The surface this binder covers is a mostly helical patch, edged by loops, where greasy side chains sit among charged ones. It belongs to a CRM domain-containing protein from Thermofilaceae, and the binder is a 122-residue nanobody.

The target: MRGGSRLRKLLRLPQGFITARTTSQTMSSSVFQRKDVPVVNVGKKGLDEGVIEEINNILESRGIVKVKLLKNFRETYGLSPEEVAVIISQRLGAEILGVRGFVIAFRKRRAA

The starting nanobody: QVQLVESGGGLVQAGASLRLSCAASGSISDSIFIRMGWYRQAPGKQRELVAAIILGSGYTNYADSVKGRFTISRDRAKNMVYLQMNSLKPEDTAVYYCNFLEYVNYRLVHSWGQGTQVTVSS

Here is the predicted structure of the unmutated complex.
Amino acid sequence: MRGGSRLRKLLRLPQGFITARTTSQTMSSSVFQRKDVPVVNVGKKGLDEGVIEEINNILESRGIVKVKLLKNFRETYGLSPEEVAVIISQRLGAEILGVRGFVIAFRKRRAA
Amino acid sequence: QVQLVESGGGLVQAGASLRLSCAASGSISDSIFIRMGWYRQAPGKQRELVAAIILGSGYTNYADSVKGRFTISRDRAKNMVYLQMNSLKPEDTAVYYCNFLEYVNYRLVHSWGQGTQVTVSS
């Protein structure tokens, strides 16, 4: 099982993190290969208000979004995709579907 | 503005250990929007992340080149972050910078220490 230790580490992150590596790796791979999922590019401006509102609007209208961390973002801020995923998830209450390379997938959290 | 004070650098032989310390000023909350860590820069090279910890969660991130040799930790009561560096190699030679990154008001803001030199001789 590839990534079993890494998966358990992500699932056991301390209180306050919400990570969702579904047990179905097929679902995670499927979202990253789907071309109908909107992509928001994040560049040197970082996670500014415009970027956060764009992600939120897509989550509210489409239920799902991919966020791509461009090279200039990564060089400017030095954040991993996993760290950015936590920031966005906590800011927006979004469910993290997974990370592939420098792309993070989110789903709108279902009402409790 | 957060102020960062590093200590613990020095000259050591390959295979030795060092522990870097970073004290952060003021009252620092346990927030998932605050990350502290260490970057390093060797002459002629770009500054690179070495290790980081998110204060609100304890989630850690390491550069591949230091995994298994370096450990980041914190002392919450003292507002201290540590980098334990074991099995040091000549390629670990660099200026090591403490870093504070905060996400506030839709902005990612870095603060940096002045750096401490680590030199590993063969």
């Amino acid at each position: 099982m590839r990534g079993g230790s890494r998966l358990r580490k992500l699932l056991r992150l301390p209180q306050g993190f919400i990570t969702a590596r579904t047990t179905s790796q097929t679902m995670s791979s499927s979202v990253f290969q789907r071309k109908d999922v909107p992509v928001v590019n994040v560049g040197k401006k970082g996670l500014d208000e415009g970027v956060i509102e764009e992600i939120n609007n897509i989550l509210e209208s489409r239920g799902i979004v991919k966020v791509k961390l461009l090279k200039n973002f990564r060089e400017t801020y030095g954040l991993s995709p996993e760290e950015v995923a936590v920031i966005i998830s906590q800011r927006l209450g979004a469910e993290i579907l997974g990370v592939r390379g420098f792309v993070i997938a989110f789903r709108k959290r279902r009402a409790a | 503005q957060v102020q960062l004070v590093e200590s613990g650098g020095g000259l050591v032989q390959a295979g030795a250990s060092l522990r870097l310390s970073c004290a952060a000023s003021g009252s620092i909350s346990d927030s998932i929007f605050i990350r502290m860590g260490w970057y390093r820069q060797a002459p002629g090279k770009q500054r690179e992340l070495v290790a980081a910890i998110i204060l609100g969660s304890g989630y850690t991130n390491y550069a591949d080149s230091v995994k298994g040799r370096f450990t980041i930790s914190r002392d919450r009561a003292k507002n201290m972050v540590y980098l334990q560096m074991n099995s040091l190699k000549p390629e670990d030679t660099a200026v090591y910078y403490c870093n504070f990154l905060e996400y506030v008001n839709y902005r990612l803001v870095h603060s940096w220490g002045q750096g401490t030199q680590v030199t590993v001789s063969s």

All structures and binding outcomes here are computed predictions, with nothing measured at the bench. Each mutant is made from the best design so far, the incumbent. Edited positions always belong to the binder, and numbering runs sequentially along each chain instead of following an antibody scheme.

Q: Which way do you think I to V at position 32 pushes affinity?

A: Up, the prediction says. In the binder's first recognition loop, CDR1, I32 rests against target Q90, while the smaller valine touches both Q90 and V86. Binder F33 also picks up target R91, and binder Y59 picks up target E82, so the trim may let the loops settle better. This mutant becomes the incumbent.

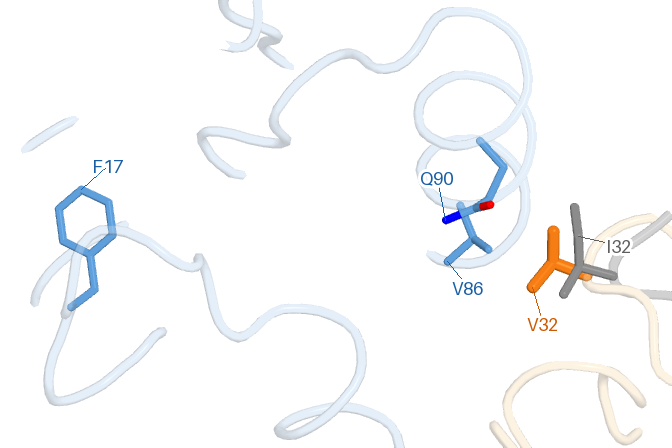
I to V at position 32, with the old side chain gray, the new one orange, and target F17, V86 and Q90 blue. Dashes in these pictures mark polar contacts in a single prediction; the discussion ignores those that don't recur across predictions.

Q: If S to I at position 57 and L to F at position 108 were the only differences from the incumbent, would binding stay the same?

A: No, predicted binding increases. In CDR2, S57 has no steady partner, whereas isoleucine reaches target L11 and V86. In CDR3, F108 keeps target L47, Y77 and L79 and trades F73 for I87, though binder H110 loses its hydrogen bond to the target backbone. Both edits add greasy surface, and either could be responsible. Both carry forward.

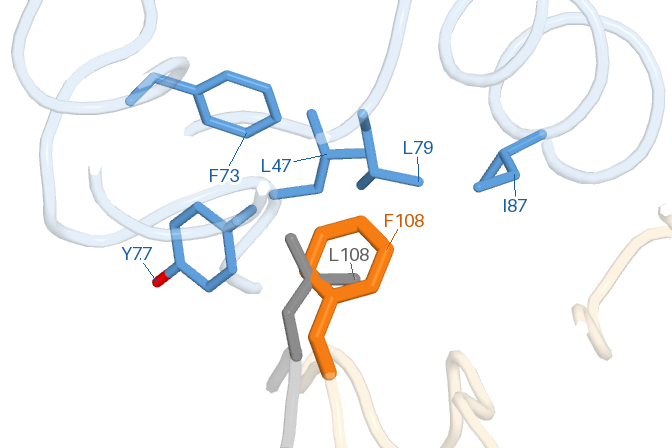
L to F at position 108, among target L47, F73, Y77, L79 and I87.

Q: Does F to M at position 33, with Y to I at position 103, improve recognition of the target?

A: No, modelled recognition worsens sharply. Both new residues still touch target I87, but position 33 loses target Q90 and R91, and position 103 loses its packing and backbone hydrogen bond with target L47. The binder shifts. With two rings removed at once, the blame can't be divided.

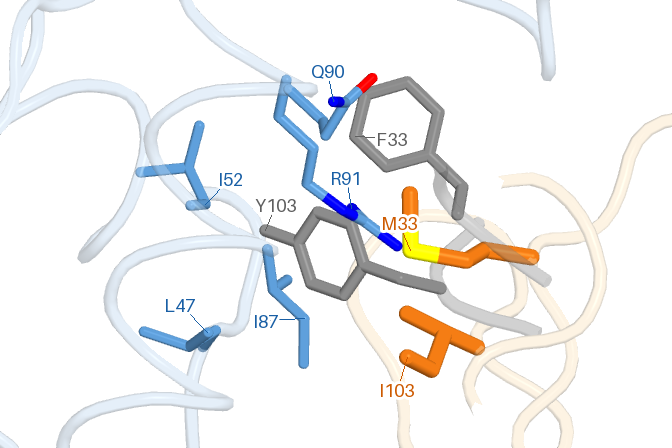
F to M at position 33 and Y to I at position 103, near target L47, I87, Q90 and R91.

Q: True or false: a mutant with Y to H at position 59 and Y to R at position 103 would outperform the incumbent.

A: False, it is expected to underperform badly. In the incumbent, Y59 lies against target L11, E82 and E83, and Y103 against target L47 and I87. The mutant can't be placed reliably, so its contacts are unknown. Arginine's charge may suit those greasy partners poorly, but neither edit is tested alone.

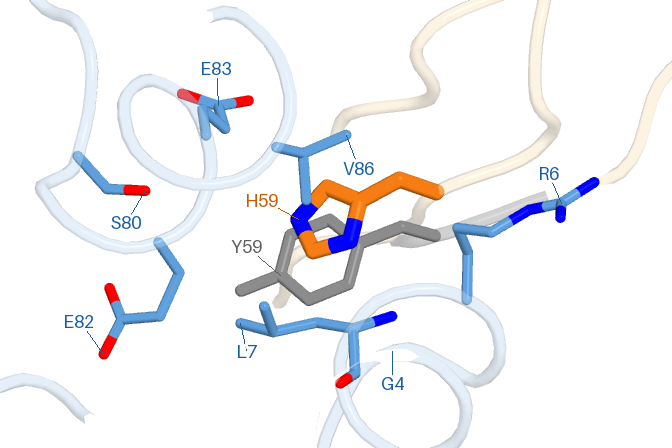
Y to H at position 59, near target S80, E82, E83 and V86.

Q: Can I order I to N at position 54 without worrying about losing binding?

A: No, predicted binding drops steeply. Binder I54 leans on target E83, and asparagine keeps that contact and adds a hydrogen bond. Yet the binder shifts, with its V32 leaving target V86 and its F33 leaving target Q90. The new bond apparently doesn't pay for the rearrangement.

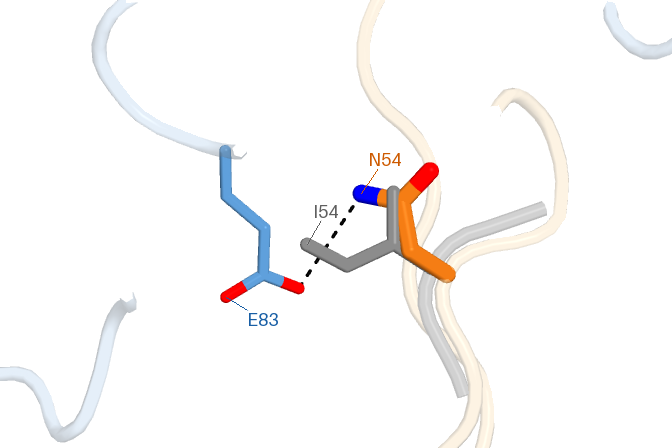
I to N at position 54 beside target E83, with the old binder laid onto the new pose.

Q: Could R to I at position 35, plus Y to D at position 59, give a tighter hold?

A: No, the computed hold is far looser, and no trustworthy bound arrangement emerges. Binder R35 forms a salt bridge with target E83 and hydrogen-bonds to the backbone of target G78; isoleucine's side chain can do neither. Aspartate also brings negative charge toward target E82 and E83, so both edits plausibly hurt.

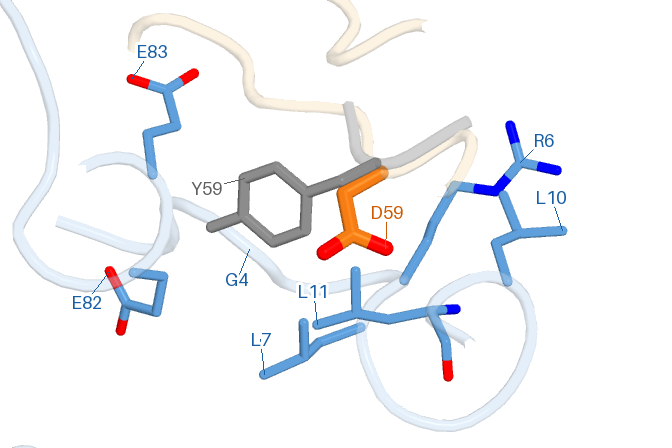
Y to D at position 59 near target L11, E82 and E83, with the mutant laid onto the earlier pose.

Q: What's your guess: do F to V at position 33 and Y to G at position 106 push affinity up or down?

A: Far down, by prediction. Binder Y106 lies across target D48, E49, I52 and R91 and hydrogen-bonds to R91, while binder F33 covers target I87, Q90 and R91. Stripping both rings probably removes too much contact surface, and the mutant finds no convincing place to sit.

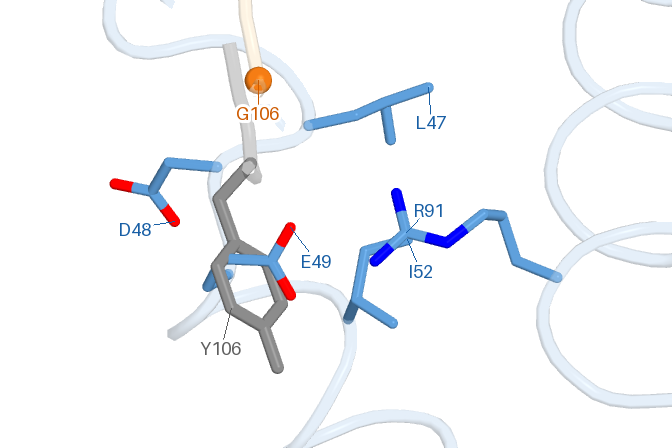
Y to G at position 106, near target D48, E49, I52 and R91.

Q: With only F to D at position 33 and T to W at position 60 changed, would binding remain the same?

A: No, it is predicted to decrease greatly. Aspartate merely grazes target Q90, giving up the ring's contacts with I87 and R91, and neither residue at position 60 steadily meets the target. The binder moves, and its R35 lets go of target G78 and L79. Position 33 is the likelier culprit, though that isn't isolated.

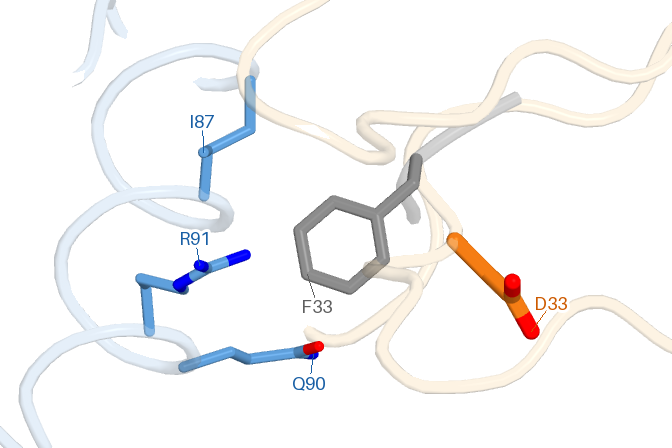
F to D at position 33, beside target I87, Q90 and R91.

Q: Does V to I at position 32 confer better recognition?

A: No, predicted recognition worsens. The restored isoleucine touches target R91 instead of V86 and Q90, and binder F33 loses target Q90. This agrees with the first mutant: one extra carbon seems to spoil the fit against this helix.

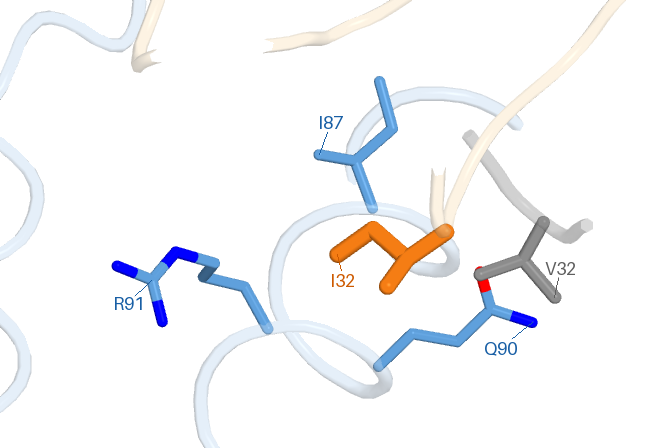
V to I at position 32 near target I87, Q90 and R91, with the old binder laid onto the new pose.

Q: True or false: T to R at position 60 with L to E at position 101 would beat the incumbent at binding.

A: False, it is predicted to fall far behind, with no dependable placement. Binder L101 touches target L79, while binder T60 has no steady partner. A charge beside that target leucine is a plausible problem, but the arginine could contribute too.

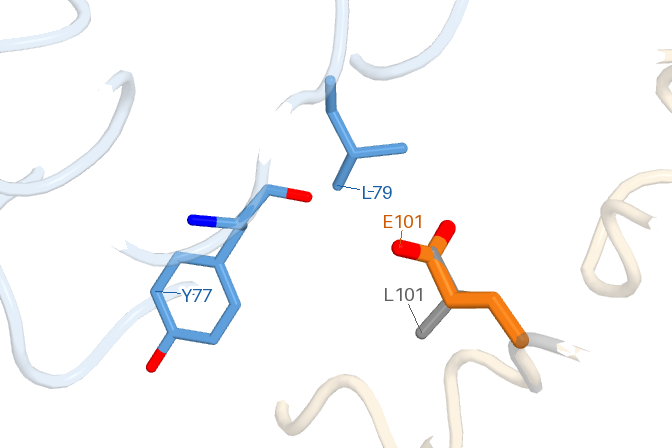
L to E at position 101 near target Y77 and L79, with the mutant laid onto the earlier pose.

Q: Is F to Y at position 33 safe to order, as far as binding goes?

A: Yes, binding is expected to hold about steady. Tyrosine keeps target I87 and Q90, and swaps packing against target R91 for a hydrogen bond to its backbone. The ring seems to be what matters. With no clear gain, the incumbent keeps F33.

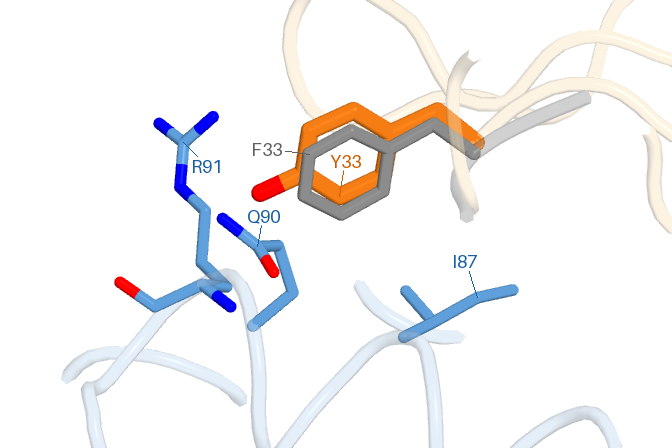
F to Y at position 33, beside target I87, Q90 and R91.

Q: Could I to V at position 57 tighten the binder's hold?

A: No, the modelled hold loosens. Isoleucine reaches target L11 and V86, while valine touches only target P14. The shorter side chain probably can't span the same greasy gap.

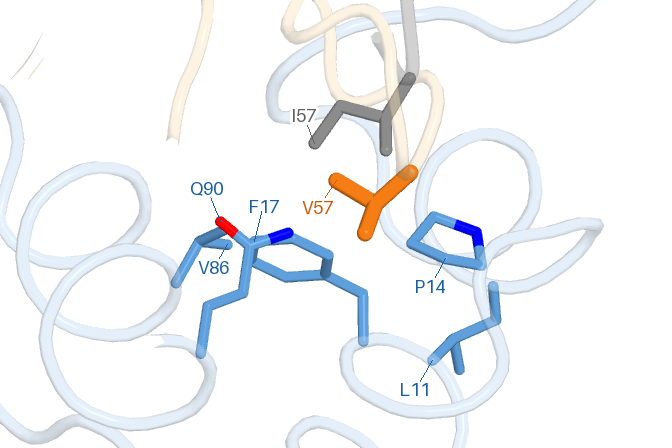
I to V at position 57, near target L11, P14, F17 and V86.

Q: Would you say Y to D at position 59 sends affinity up or down?

A: Down a long way, in the prediction. Tyrosine's contacts with target L11, E82 and E83 vanish, and aspartate makes no lasting ones. The binder shifts, taking its F33 off target I87 and Q90. Repulsion from the two glutamates is the natural reading, and this time the edit stands alone.

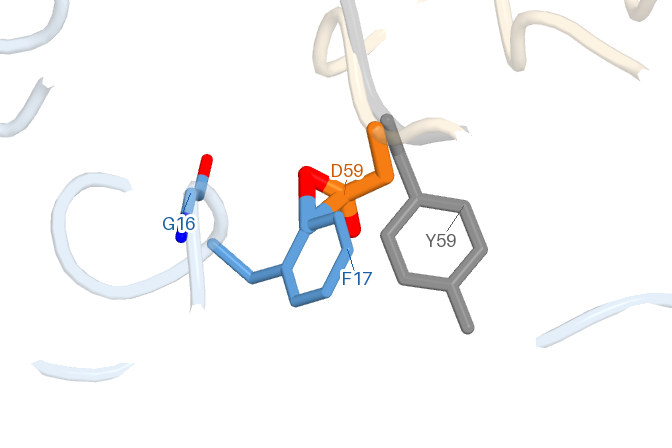
Y to D at position 59 with target G16 and F17, the old binder laid onto the new pose.

Q: If Y to V at position 59 were the only difference, would binding be unchanged?

A: No, computed binding increases. Valine gives up target L11 but stays against E82 and E83, and binder N61 now touches and hydrogen-bonds to target E83. A compact, uncharged side chain may make room for that approach. Binder I57 loses target V86 and binder L101 loses target L79, yet this is the new incumbent.

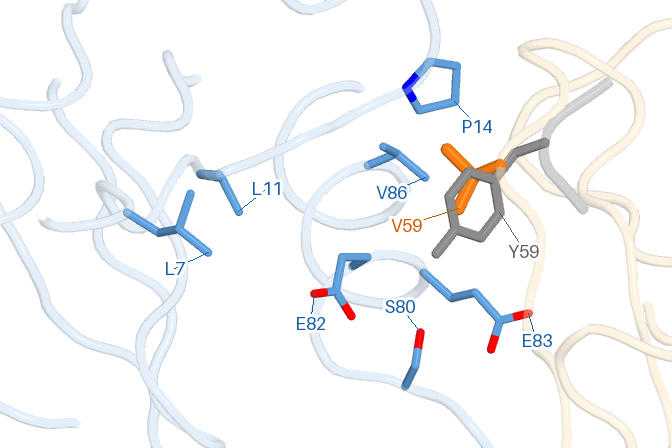
Y to V at position 59, near target L11, E82, E83 and V86.

Q: Does I to F at position 57 help the binder recognize its target?

A: No, predicted recognition is much worse. In the current incumbent, I57 rests on target F17. Phenylalanine adds target E82 and V86, but the binder shifts, its F33 losing target Q90 and R91 and its R35 losing target L79. The bulky ring seems to win local contacts at the expense of the wider fit.

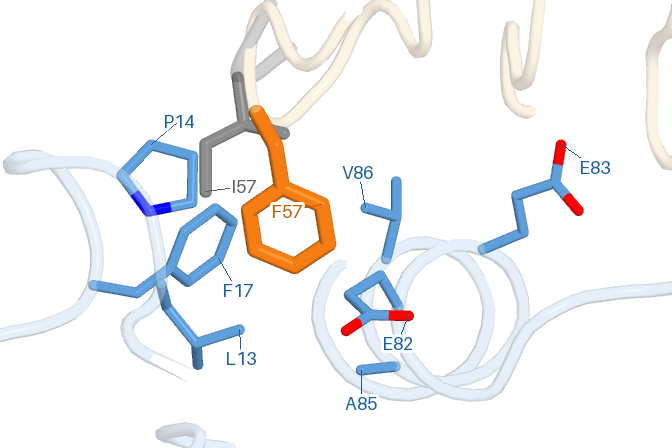
I to F at position 57 near target F17, E82 and V86, with the old binder laid onto the new pose.

Q: True or false: V to I at position 59 would outperform the incumbent.

A: False, the two roughly tie in predicted binding. Isoleucine touches target V86 in place of E82 and E83, apparently an even trade. Valine stays.

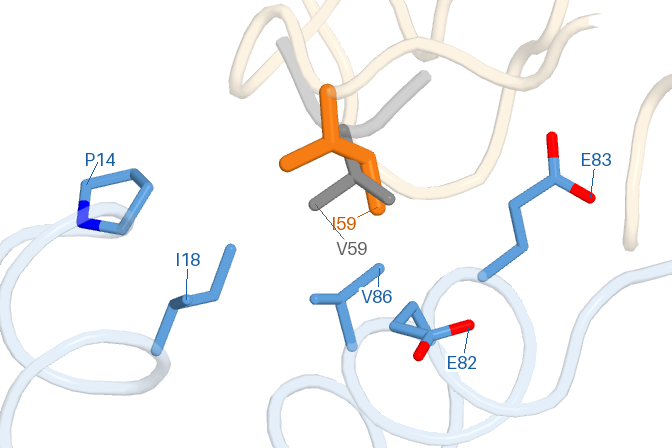
V to I at position 59, near target E82, E83 and V86.

The best design overall carries four edits: I to V at position 32, S to I at position 57, Y to V at position 59 and L to F at position 108. It is predicted to bind far better than the start, and its interface is modelled with confidence.

Its sequence: QVQLVESGGGLVQAGASLRLSCAASGSISDSVFIRMGWYRQAPGKQRELVAAIILGIGVTNYADSVKGRFTISRDRAKNMVYLQMNSLKPEDTAVYYCNFLEYVNYRFVHSWGQGTQVTVSS

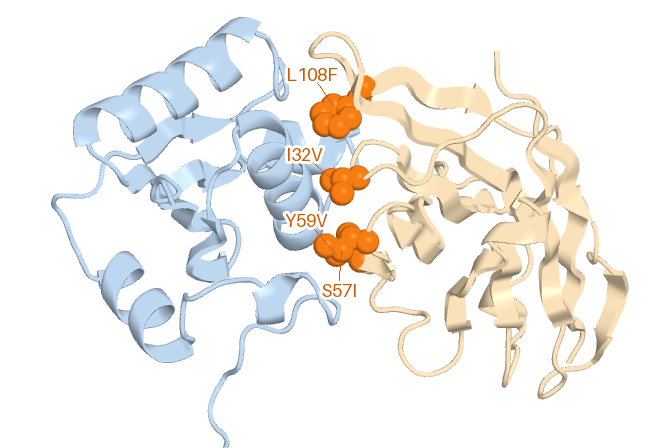
The final complex, with the target pale blue, the binder pale orange and the side chains that differ from the start as orange spheres.

So what does this target want? Along the target helix bearing V86, I87, Q90 and R91, the predictions favor a small valine at binder position 32 and an aromatic ring, F or Y, at 33. In CDR3 they favor keeping Y103 on target L47, Y106 against target I52 and R91, and F108 among target L47, Y77, L79 and I87, although each of these positions is edited only alongside another.

Around the target's acidic E82 and E83, the favored binder offers a salt bridge from R35, a hydrogen bond from N61, and uncharged, branched side chains: isoleucine at 54 and valine or isoleucine at 59. At binder position 57, isoleucine fares better than either the smaller valine or the larger phenylalanine.

The predictions argue against aspartate at 59 and, less directly, against removing the CDR1 and CDR3 rings or putting charges beside the target's greasy residues. They also discourage buying an extra contact or hydrogen bond at the price of shifting the whole binder.